# Mutating a helical minibinder against Protein S100

The target was Protein S100 from Boreoeutheria, possibly a single domain of it, and the binder was a 68-residue minibinder with three helices.

Target sequence: MSDLEKAMVALIDVFHQYSGREGDKHKLKKSELKELINHELSHFLEEIKEQEVVDKVMETLDNDGDGECDFQEFMAFVAMVTTACHEFFEHE

Starting binder sequence: SEKEFKRIMRMAKEMAERTVRKSRRAGMSLNEIELRLIILMQTIARYLKPGEKEELYRWLREFMKRLQ

Predicted structure:
Amino acid sequence: MSDLEKAMVALIDVFHQYSGREGDKHKLKKSELKELINHELSHFLEEIKEQEVVDKVMETLDNDGDGECDFQEFMAFVAMVTTACHEFFEHE
Amino acid sequence: SEKEFKRIMRMAKEMAERTVRKSRRAGMSLNEIELRLIILMQTIARYLKPGEKEELYRWLREFMKRLQ
């Protein structure tokens, strides 16, 4: 597998590791998303001490207002984080 | 150093304005634009001291109010 393909598999695997914990195993609850961010993105994002980022993600991406994040919405969030990191490195 | 912090703050402000321009051109909602700005500033904040982080986030909150 290429590096890109490996990264795509890793994204899928991480999503299911956190969404598989409680309730609907195909979606992330706010608590599961917060844990994912703090454990898996700690080198890209400040630790979330306020609920603001998680609340904003859910508000922005939640298509049906159920308070949970499906895989497609998770990927949109990952794209936002990756884009921010890329832009910061370009300004270095 | 204070000189380096001022450089980073100037950079952060420029990146925020560019983010808003690109996002509006793409037709993004205000909520999505605000989320992108928060994420961007969290990335930048990793390189700042605690007091500097507070100043950055204070500026960001005021900047986002002006977008509404």
């Amino acid at each position: 597998m290429s590096d890109l393909e490996k990264a795509m598999v890793a994204l899928i695997d991480v999503f299911h590791q956190y969404s598989g914990r409680e309730g609907d195993k195909h979606k992330l609850k706010k608590s599961e998303l917060k844990e994912l961010i703090n454990h898996e993105l700690s080198h890209f994002l400040e630790e979330i001490k306020e609920q603001e980022v998680v609340d904003k993600v859910m508000e922005t991406l939640d298509n049906d207002g159920d308070g949970e994040c499906d895989f497609q919405e998770f990927m949109a969030f990952v794209a936002m984080v990756t884009t921010a990191c890329h832009e910061f490195f370009e300004h270095e | 150093s204070e000189k380096e912090f001022k450089r980073i703050m100037r950079m952060a402000k420029e990146m925020a304005e560019r983010t808003v321009r690109k996002s509006r051109r793409a037709g993004m909602s205000l909520n999505e634009i605000e989320l992108r700005l928060i994420i961007l500033m969290q990335t930048i904040a990793r390189y700042l001291k605690p007091g500097e982080k507070e100043e950055l986030y204070r500026w960001l909150r005021e900047f986002m109010k002006r977008l509404q």

Nothing was measured in a laboratory: all structures were predicted, and each outcome was judged from the computed interface.

The site had a hydrophobic middle, including target residues Phe77, Met80, Val81, Ala84, Cys85 and Phe88. Around it lay a target helix bearing Lys56, Val57 and Thr60, a loop from Ser42 to Ile48, and the polar residues Glu87, His91 and Glu92.

In the starting design, the binder's second helix laid Leu35, Ile39, Leu40, Thr43, Ile44 and Tyr47 along this surface, while its Gln42, Ala45 and Arg46 met the loop. The first helix faced the target's C-terminal end, and the third reached target Glu46 through Lys53.

## Glycine in place of Leu35, serine in place of Ile39

With glycine in place of Leu35 and serine in place of Ile39, the binder ranked worse than the starting design. On the second helix, Leu35 had rested against target Lys56, Val57, Thr60 and Met80, and Ile39 against Phe77, Met80 and Val81. The mutant could not be placed reliably on the target. Lost hydrophobic bulk was a likely cause, and glycine also tends to loosen helices, but the two mutations were not separated. Neither was kept.

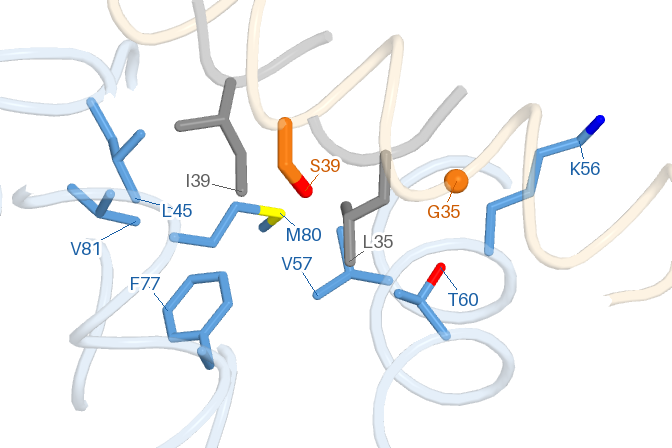
Serine in place of Ile39 and glycine in place of Leu35, with old side chains gray, new ones orange, and target residues including Val57, Phe77 and Met80 blue. Only one of the repeated predictions is pictured each time, with dashes for its possible hydrogen bonds; only those that persist from model to model count as bonds in the text.

## Histidine in place of Gln42

Histidine in place of Gln42 improved the modelled interface over the starting design. The glutamine, on the second helix, had hydrogen-bonded to the backbone of target Glu46. Histidine lay against that residue, and the two backbones formed a hydrogen bond directly, suggesting a closer fit between helix and loop. This mutant became the best design so far, and His42 was carried forward.

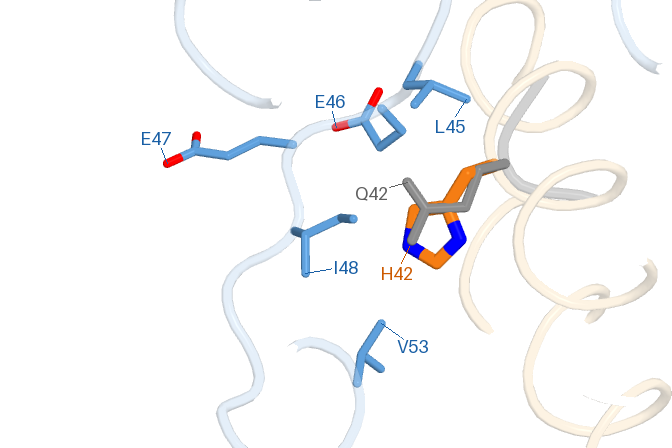
Histidine in place of Gln42, with target Leu45, Glu46, Glu47, Ile48 and Val53.

## Tyrosine in place of Thr19, lysine in place of Tyr57

Predicted affinity decreased from the best design so far with tyrosine in place of Thr19 and lysine in place of Tyr57. Before and after mutation, position 19 on the first helix only grazed target Glu87, and position 57 on the third only grazed target Glu46. These contacts did not explain the decline, and the pair was dropped.

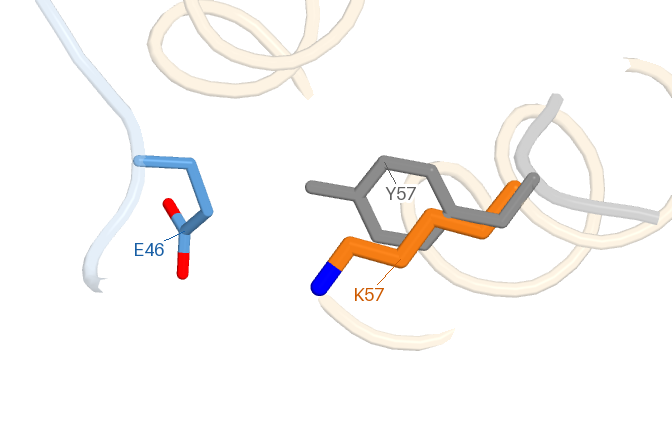
Lysine in place of Tyr57, with target Glu46.

## Asparagine in place of Met15

Asparagine in place of Met15 gave a poorer predicted binder. From the first helix, methionine had reached across target Glu87, Phe88 and His91, whereas asparagine merely brushed His91. Binder Met11 also lost its contact with His91. A short, polar amide apparently could not cover these aromatic rings as the long, flexible methionine had, so Met15 stayed.

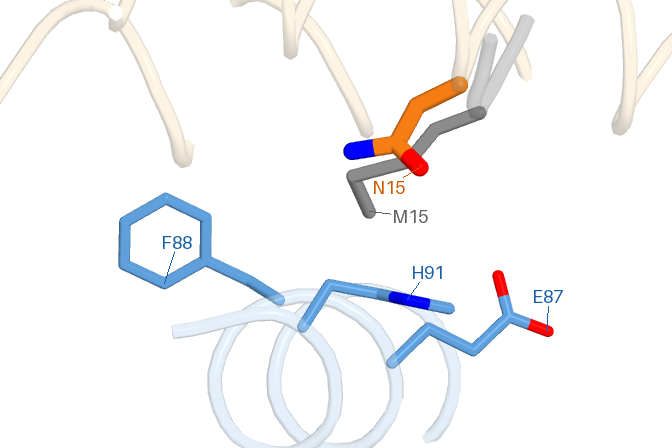
Asparagine in place of Met15, with target Glu87, Phe88 and His91.

## Lysine in place of Thr19

Lysine in place of Thr19 left predicted affinity about the same. Threonine had hardly reached target Glu87, and the longer lysine formed a salt bridge with it. Ion pairs at the edge of an interface often gain little, because both charges are already well served by water, and that may have applied here. The mutation was not kept.

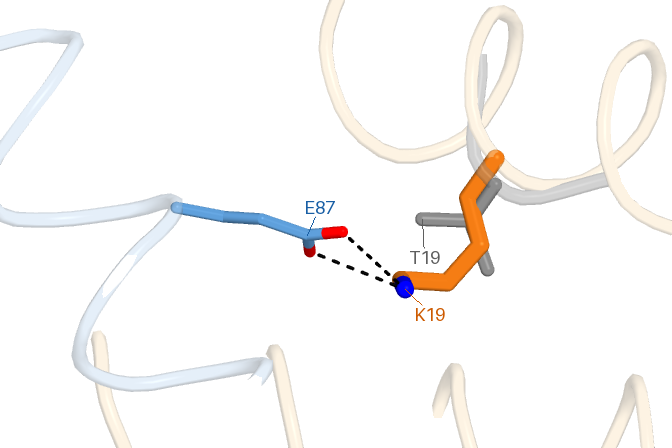
Lysine in place of Thr19, with target Glu87.

## Asparagine in place of Ile44

The modelled interface deteriorated with asparagine in place of Ile44. Both side chains met target Phe88 from the second helix, so the difference probably lay in the quality of the contact. Isoleucine offers a phenyl ring a hydrocarbon surface, while an amide pressed there gives up water without finding a good hydrogen-bond partner. Ile44 was retained.

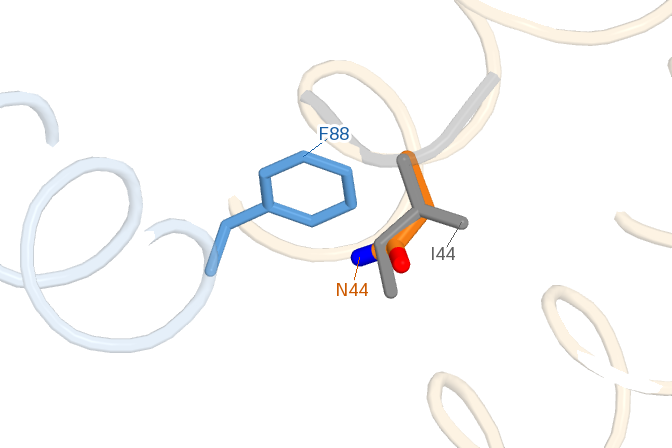
Asparagine in place of Ile44, with target Phe88.

## Glutamate in place of Pro50, isoleucine in place of Met64

A mutant with glutamate in place of Pro50 and isoleucine in place of Met64 ranked about level with the best design so far. Both positions lay on the third helix, and neither touched the target consistently before or after. Binder Glu34 lost its packing against target Lys56, at no evident cost. Neither mutation was adopted.

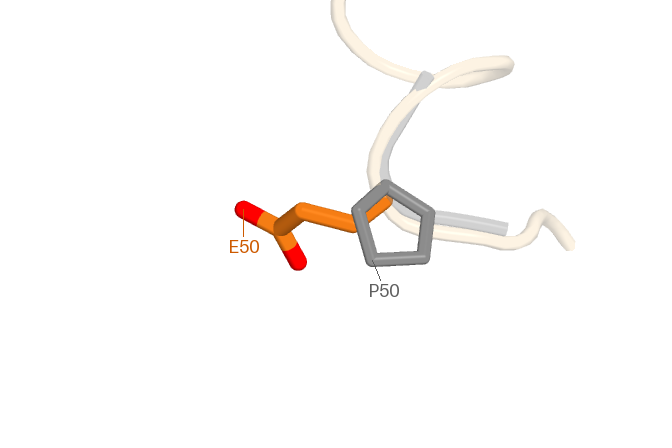
Glutamate in place of Pro50, with no target residue near enough to be drawn.

## Glutamate in place of Arg7, valine in place of Leu35

Together, glutamate in place of Arg7 and valine in place of Leu35 were predicted to weaken binding. Arg7, on the first helix, had made a glancing contact with target Glu92 that glutamate did not maintain. In the best design so far, Leu35 touched target Val57, Thr60 and Met80; the shorter valine kept the first two but exchanged Met80 for Lys56. Binder Ile38 also settled against Lys56, while binder Asn31 lost its hydrogen bond to it.

The shorter reach at position 35 could have mattered, as could the negative charge introduced toward Glu92. Both mutations were discarded.

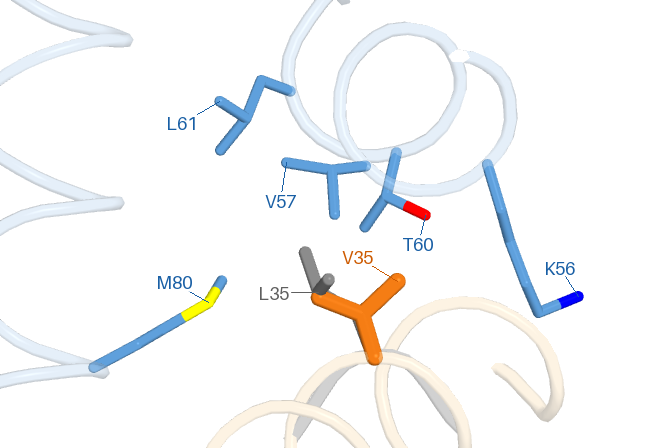
Valine in place of Leu35, with target Lys56, Val57, Thr60, Leu61 and Met80.

## Methionine in place of Arg36

Methionine in place of Arg36 made little difference to the ranking. Either side chain leaned on target Met80 from the second helix, which suggested that the hydrocarbon stem of arginine already supplied what was useful there. Binder Thr43 picked up a contact with target Phe88 without a clear benefit, and Arg36 stayed.

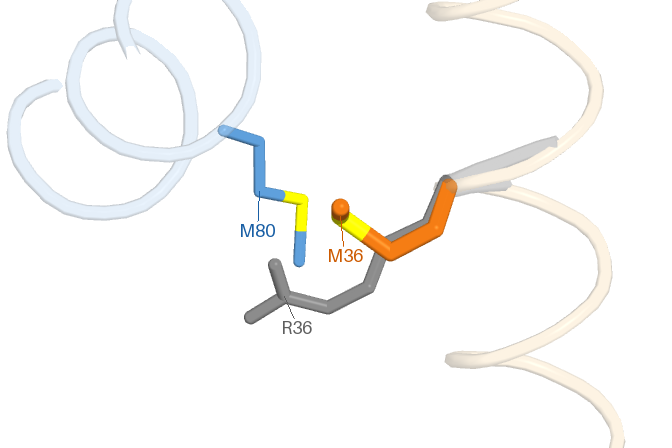
Methionine in place of Arg36, with target Met80.

## Lysine in place of Glu32

Predicted affinity held roughly steady with lysine in place of Glu32. The glutamate, early in the second helix, had rested on target Met80, while lysine only skimmed target Thr60. Since reversing the charge and losing the contact had so little effect, this position seemed peripheral. The mutation was set aside.

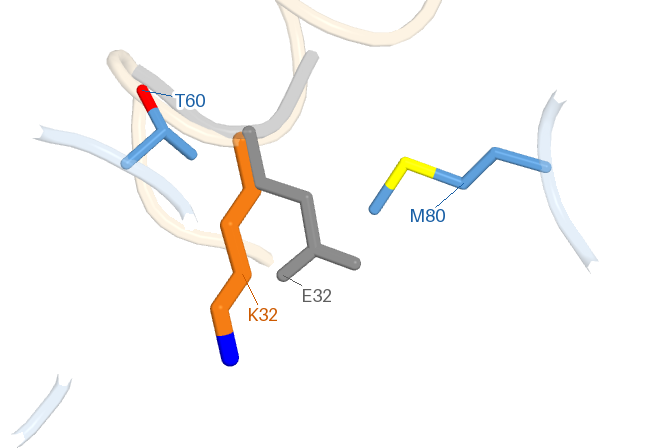
Lysine in place of Glu32, with target Thr60 and Met80.

## Asparagine in place of Ala45, tryptophan in place of Tyr47

The mutant carrying asparagine in place of Ala45 and tryptophan in place of Tyr47 ranked worse. On the second helix, asparagine preserved alanine's contact with target Glu46 and added a hydrogen bond, while tryptophan lay against target Phe88 as tyrosine had. Binder Glu34 lost its packing against target Lys56, but that loss had been tolerated in an earlier mutant. The contacts thus offered no clear explanation, and neither mutation was kept.

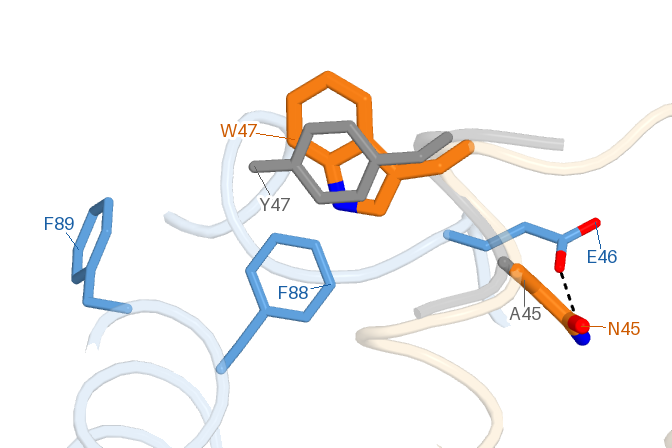
Tryptophan in place of Tyr47 and asparagine in place of Ala45, with target Glu46, Phe88 and Phe89.

## Isoleucine in place of Thr43, lysine in place of Tyr47

The mutant carrying isoleucine in place of Thr43 and lysine in place of Tyr47 ranked far better. Threonine had touched only target Cys85, whereas isoleucine contacted Leu45, Ala84, Cys85 and Phe88, spanning the target's loop and its C-terminal helix. One turn along the binder's second helix, lysine maintained tyrosine's contact with Phe88 and added a salt bridge to target Glu92.

Both made chemical sense. Isoleucine replaced a hydroxyl group with more hydrocarbon in nonpolar surroundings, and lysine offered a nonpolar stem to the ring and a charged tip to the carboxylate. Neither was tested alone, so the gain belonged to the pair. Both joined His42 in the best design so far.

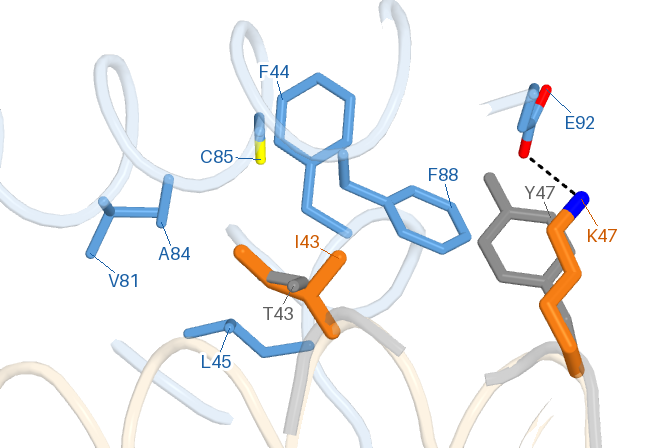
Isoleucine in place of Thr43 and lysine in place of Tyr47, with target residues including Leu45, Ala84, Cys85, Phe88 and Glu92.

## Phenylalanine in place of Leu35, threonine in place of Ile39

Predicted affinity decreased sharply with phenylalanine in place of Leu35 and threonine in place of Ile39. The original pair had covered target Val57, Thr60, Phe77, Met80 and Val81, but the mutant had no dependable bound arrangement from which to read new contacts. The rigid ring may have crowded the surface, or the smaller, polar threonine may have covered it poorly. Leu35 and Ile39 were retained.

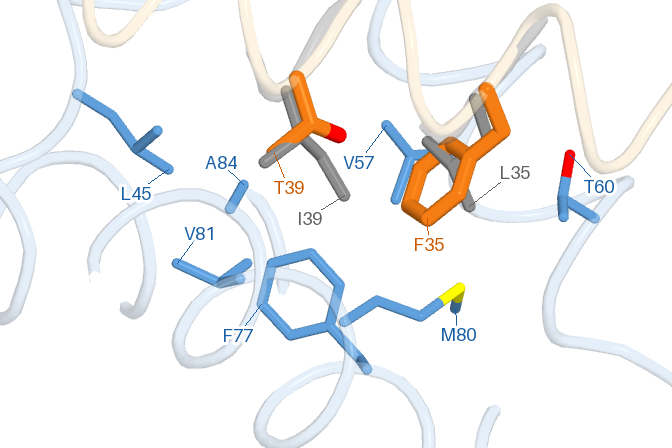
Phenylalanine in place of Leu35 and threonine in place of Ile39, with target residues including Val57, Thr60, Phe77, Met80 and Val81.

## Glutamate in place of Lys22, aspartate in place of Glu34

Glutamate in place of Lys22 and aspartate in place of Glu34 produced a comparable predicted binder. On the first helix, the salt bridge from Lys22 to target Glu87 gave way to two neighbouring negative charges. On the second, aspartate preserved both the packing and the salt bridge with target Lys56. As with lysine at binder position 19, pairing a charge with Glu87 appeared to count for little. The best design so far was unchanged.

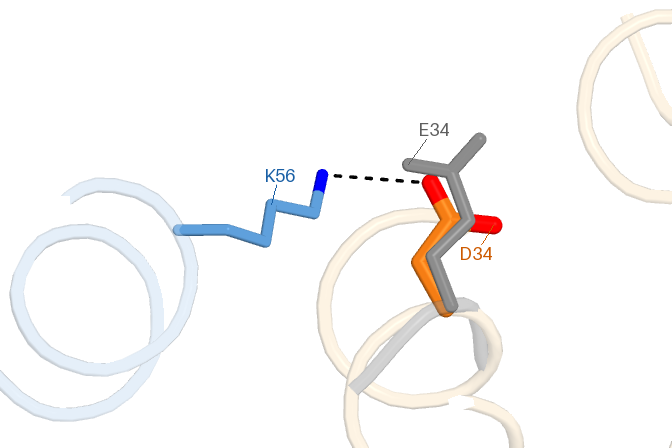
Aspartate in place of Glu34, with target Lys56.

## Tyrosine in place of Met11, leucine in place of Ile43

With tyrosine in place of Met11 and leucine in place of Ile43, the modelled interface deteriorated greatly. Tyrosine met target Phe88 and His91, as methionine had. Leucine kept target Ala84, Cys85 and Phe88 but missed Leu45, and binder Met15 lost its contacts with target Glu87 and Phe88.

Leucine branches one carbon farther from the backbone than isoleucine, so it may have fitted less well despite its equal size. The bulky tyrosine might also have displaced Met15, one turn away on the first helix. The mutant could not distinguish these possibilities and was dropped.

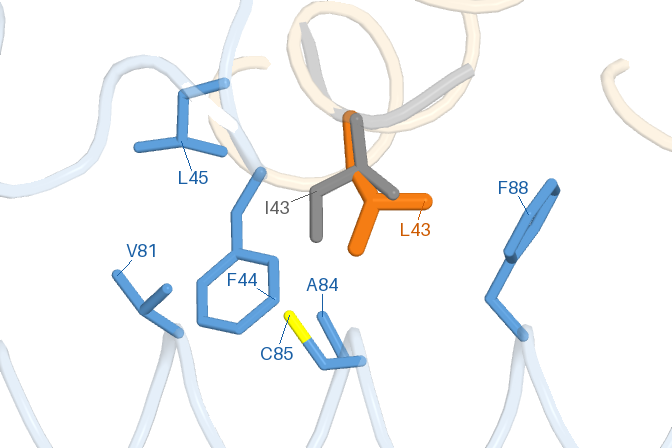
Leucine in place of Ile43, with target residues including Leu45, Ala84, Cys85 and Phe88.

## Proline in place of Glu32, glutamate in place of Ile39

Proline in place of Glu32, combined with glutamate in place of Ile39, made a far poorer predicted binder. Glu32 had touched target Met80, and Ile39 had nestled among Phe77, Met80 and Val81; the mutant's position on the target was uncertain. Burying a carboxylate among these nonpolar residues would probably be costly, although proline could also have disturbed the second helix. Neither mutation went forward.

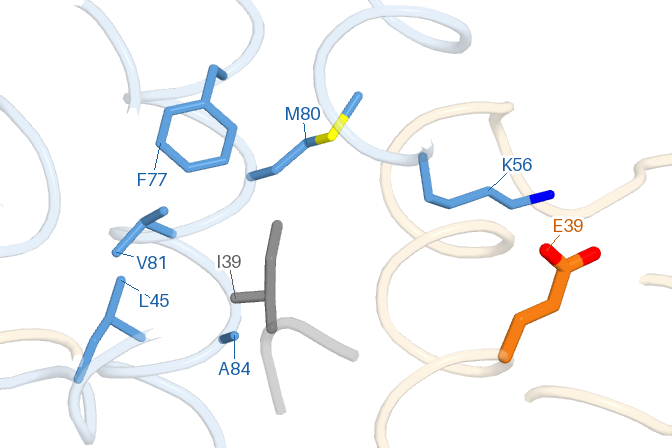
Glutamate in place of Ile39, overlaid on the earlier design's pose, with target residues including Phe77, Met80 and Val81.

## Proline in place of Lys49

The ranking hardly moved with proline in place of Lys49. This position lay in the loop between the binder's second and third helices, and neither residue made a lasting contact with the target. Loops often accommodate proline more readily than helices do. Lys49 was left in place.

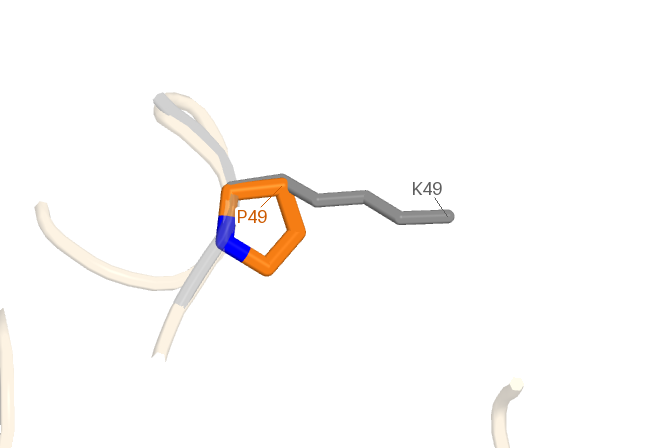
Proline in place of Lys49, with no target residue close enough to appear.

## Leucine in place of His42

Leucine in place of His42 was predicted to leave binding about as strong. It retained both the packing and the backbone hydrogen bond with target Glu46, and also reached target Leu45 and Ile48. The features shared by histidine and leucine therefore seemed more relevant than either the imidazole ring or the extra nonpolar contacts. His42 stayed.

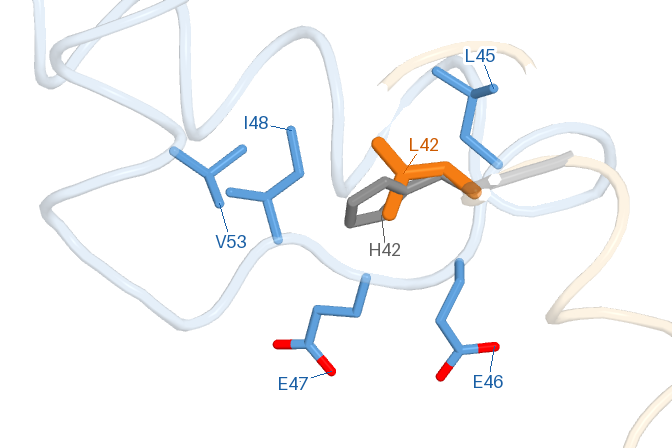
Leucine in place of His42, with target Leu45, Glu46, Glu47, Ile48 and Val53.

## Valine in place of Glu32

Valine in place of Glu32 ranked about the same as the best design so far. Where glutamate had rested on target Met80, valine made only faint contact with Thr60 and Met80. This agreed with the tolerance for lysine at the same position, and the mutation was not adopted.

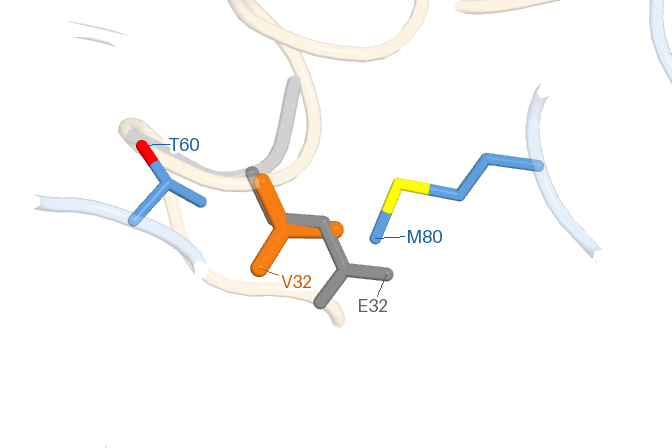
Valine in place of Glu32, with target Thr60 and Met80.

## The final design

The best design overall carried histidine in place of Gln42, isoleucine in place of Thr43 and lysine in place of Tyr47. It ranked far better than the starting design, and its interface was predicted with confidence.

Final binder sequence: SEKEFKRIMRMAKEMAERTVRKSRRAGMSLNEIELRLIILMHIIARKLKPGEKEELYRWLREFMKRLQ

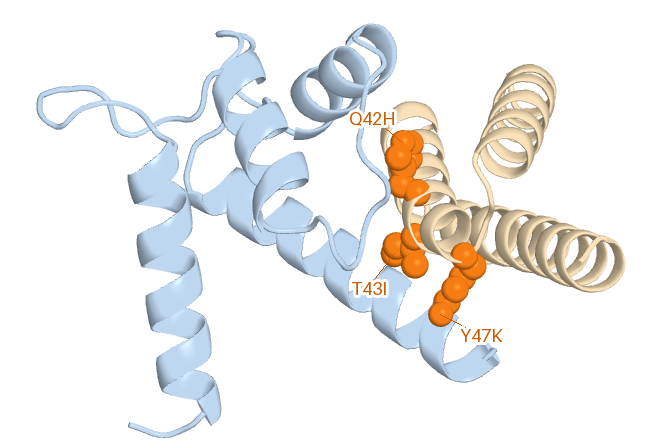
The whole final complex, with the target pale blue, the binder pale orange, and the side chains that differ from the start as orange spheres.

## What this target wanted from a binder

The predictions favored a well-fitted aliphatic face on the binder's second helix: Leu35 against target Val57, Thr60 and Met80; Ile39 against Phe77, Met80 and Val81; Ile43 among Leu45, Ala84, Cys85 and Phe88; and Ile44 against Phe88. On the first helix, they favored the long, nonpolar Met15 over target Phe88 and His91. Single mutations supported the choices at binder positions 15 and 44, while the evidence for 35, 39 and 43 came from pairs.

Around that core, the predictions favored histidine or leucine at binder position 42, lying against target Glu46 with a hydrogen bond between the backbones. Together with Ile43, they favored Lys47 reaching across target Phe88 to Glu92. Binder positions 22, 32, 34, 36, 49, 50 and 64 accepted at least one replacement with little effect, and an extra salt bridge to target Glu87 brought no clear gain.

The predictions argued against short polar side chains at binder positions 15 and 44. Every mutant that changed the size of Leu35 or put a polar or charged residue at 39 also ranked worse, as did the pairing of Asn45 with Trp47 and, for unclear reasons, Tyr19 with Lys57. Nonpolar bulk alone was not enough: Tyr11 with Leu43 ranked far worse, suggesting that side chains around target Phe88 needed a matching shape as well.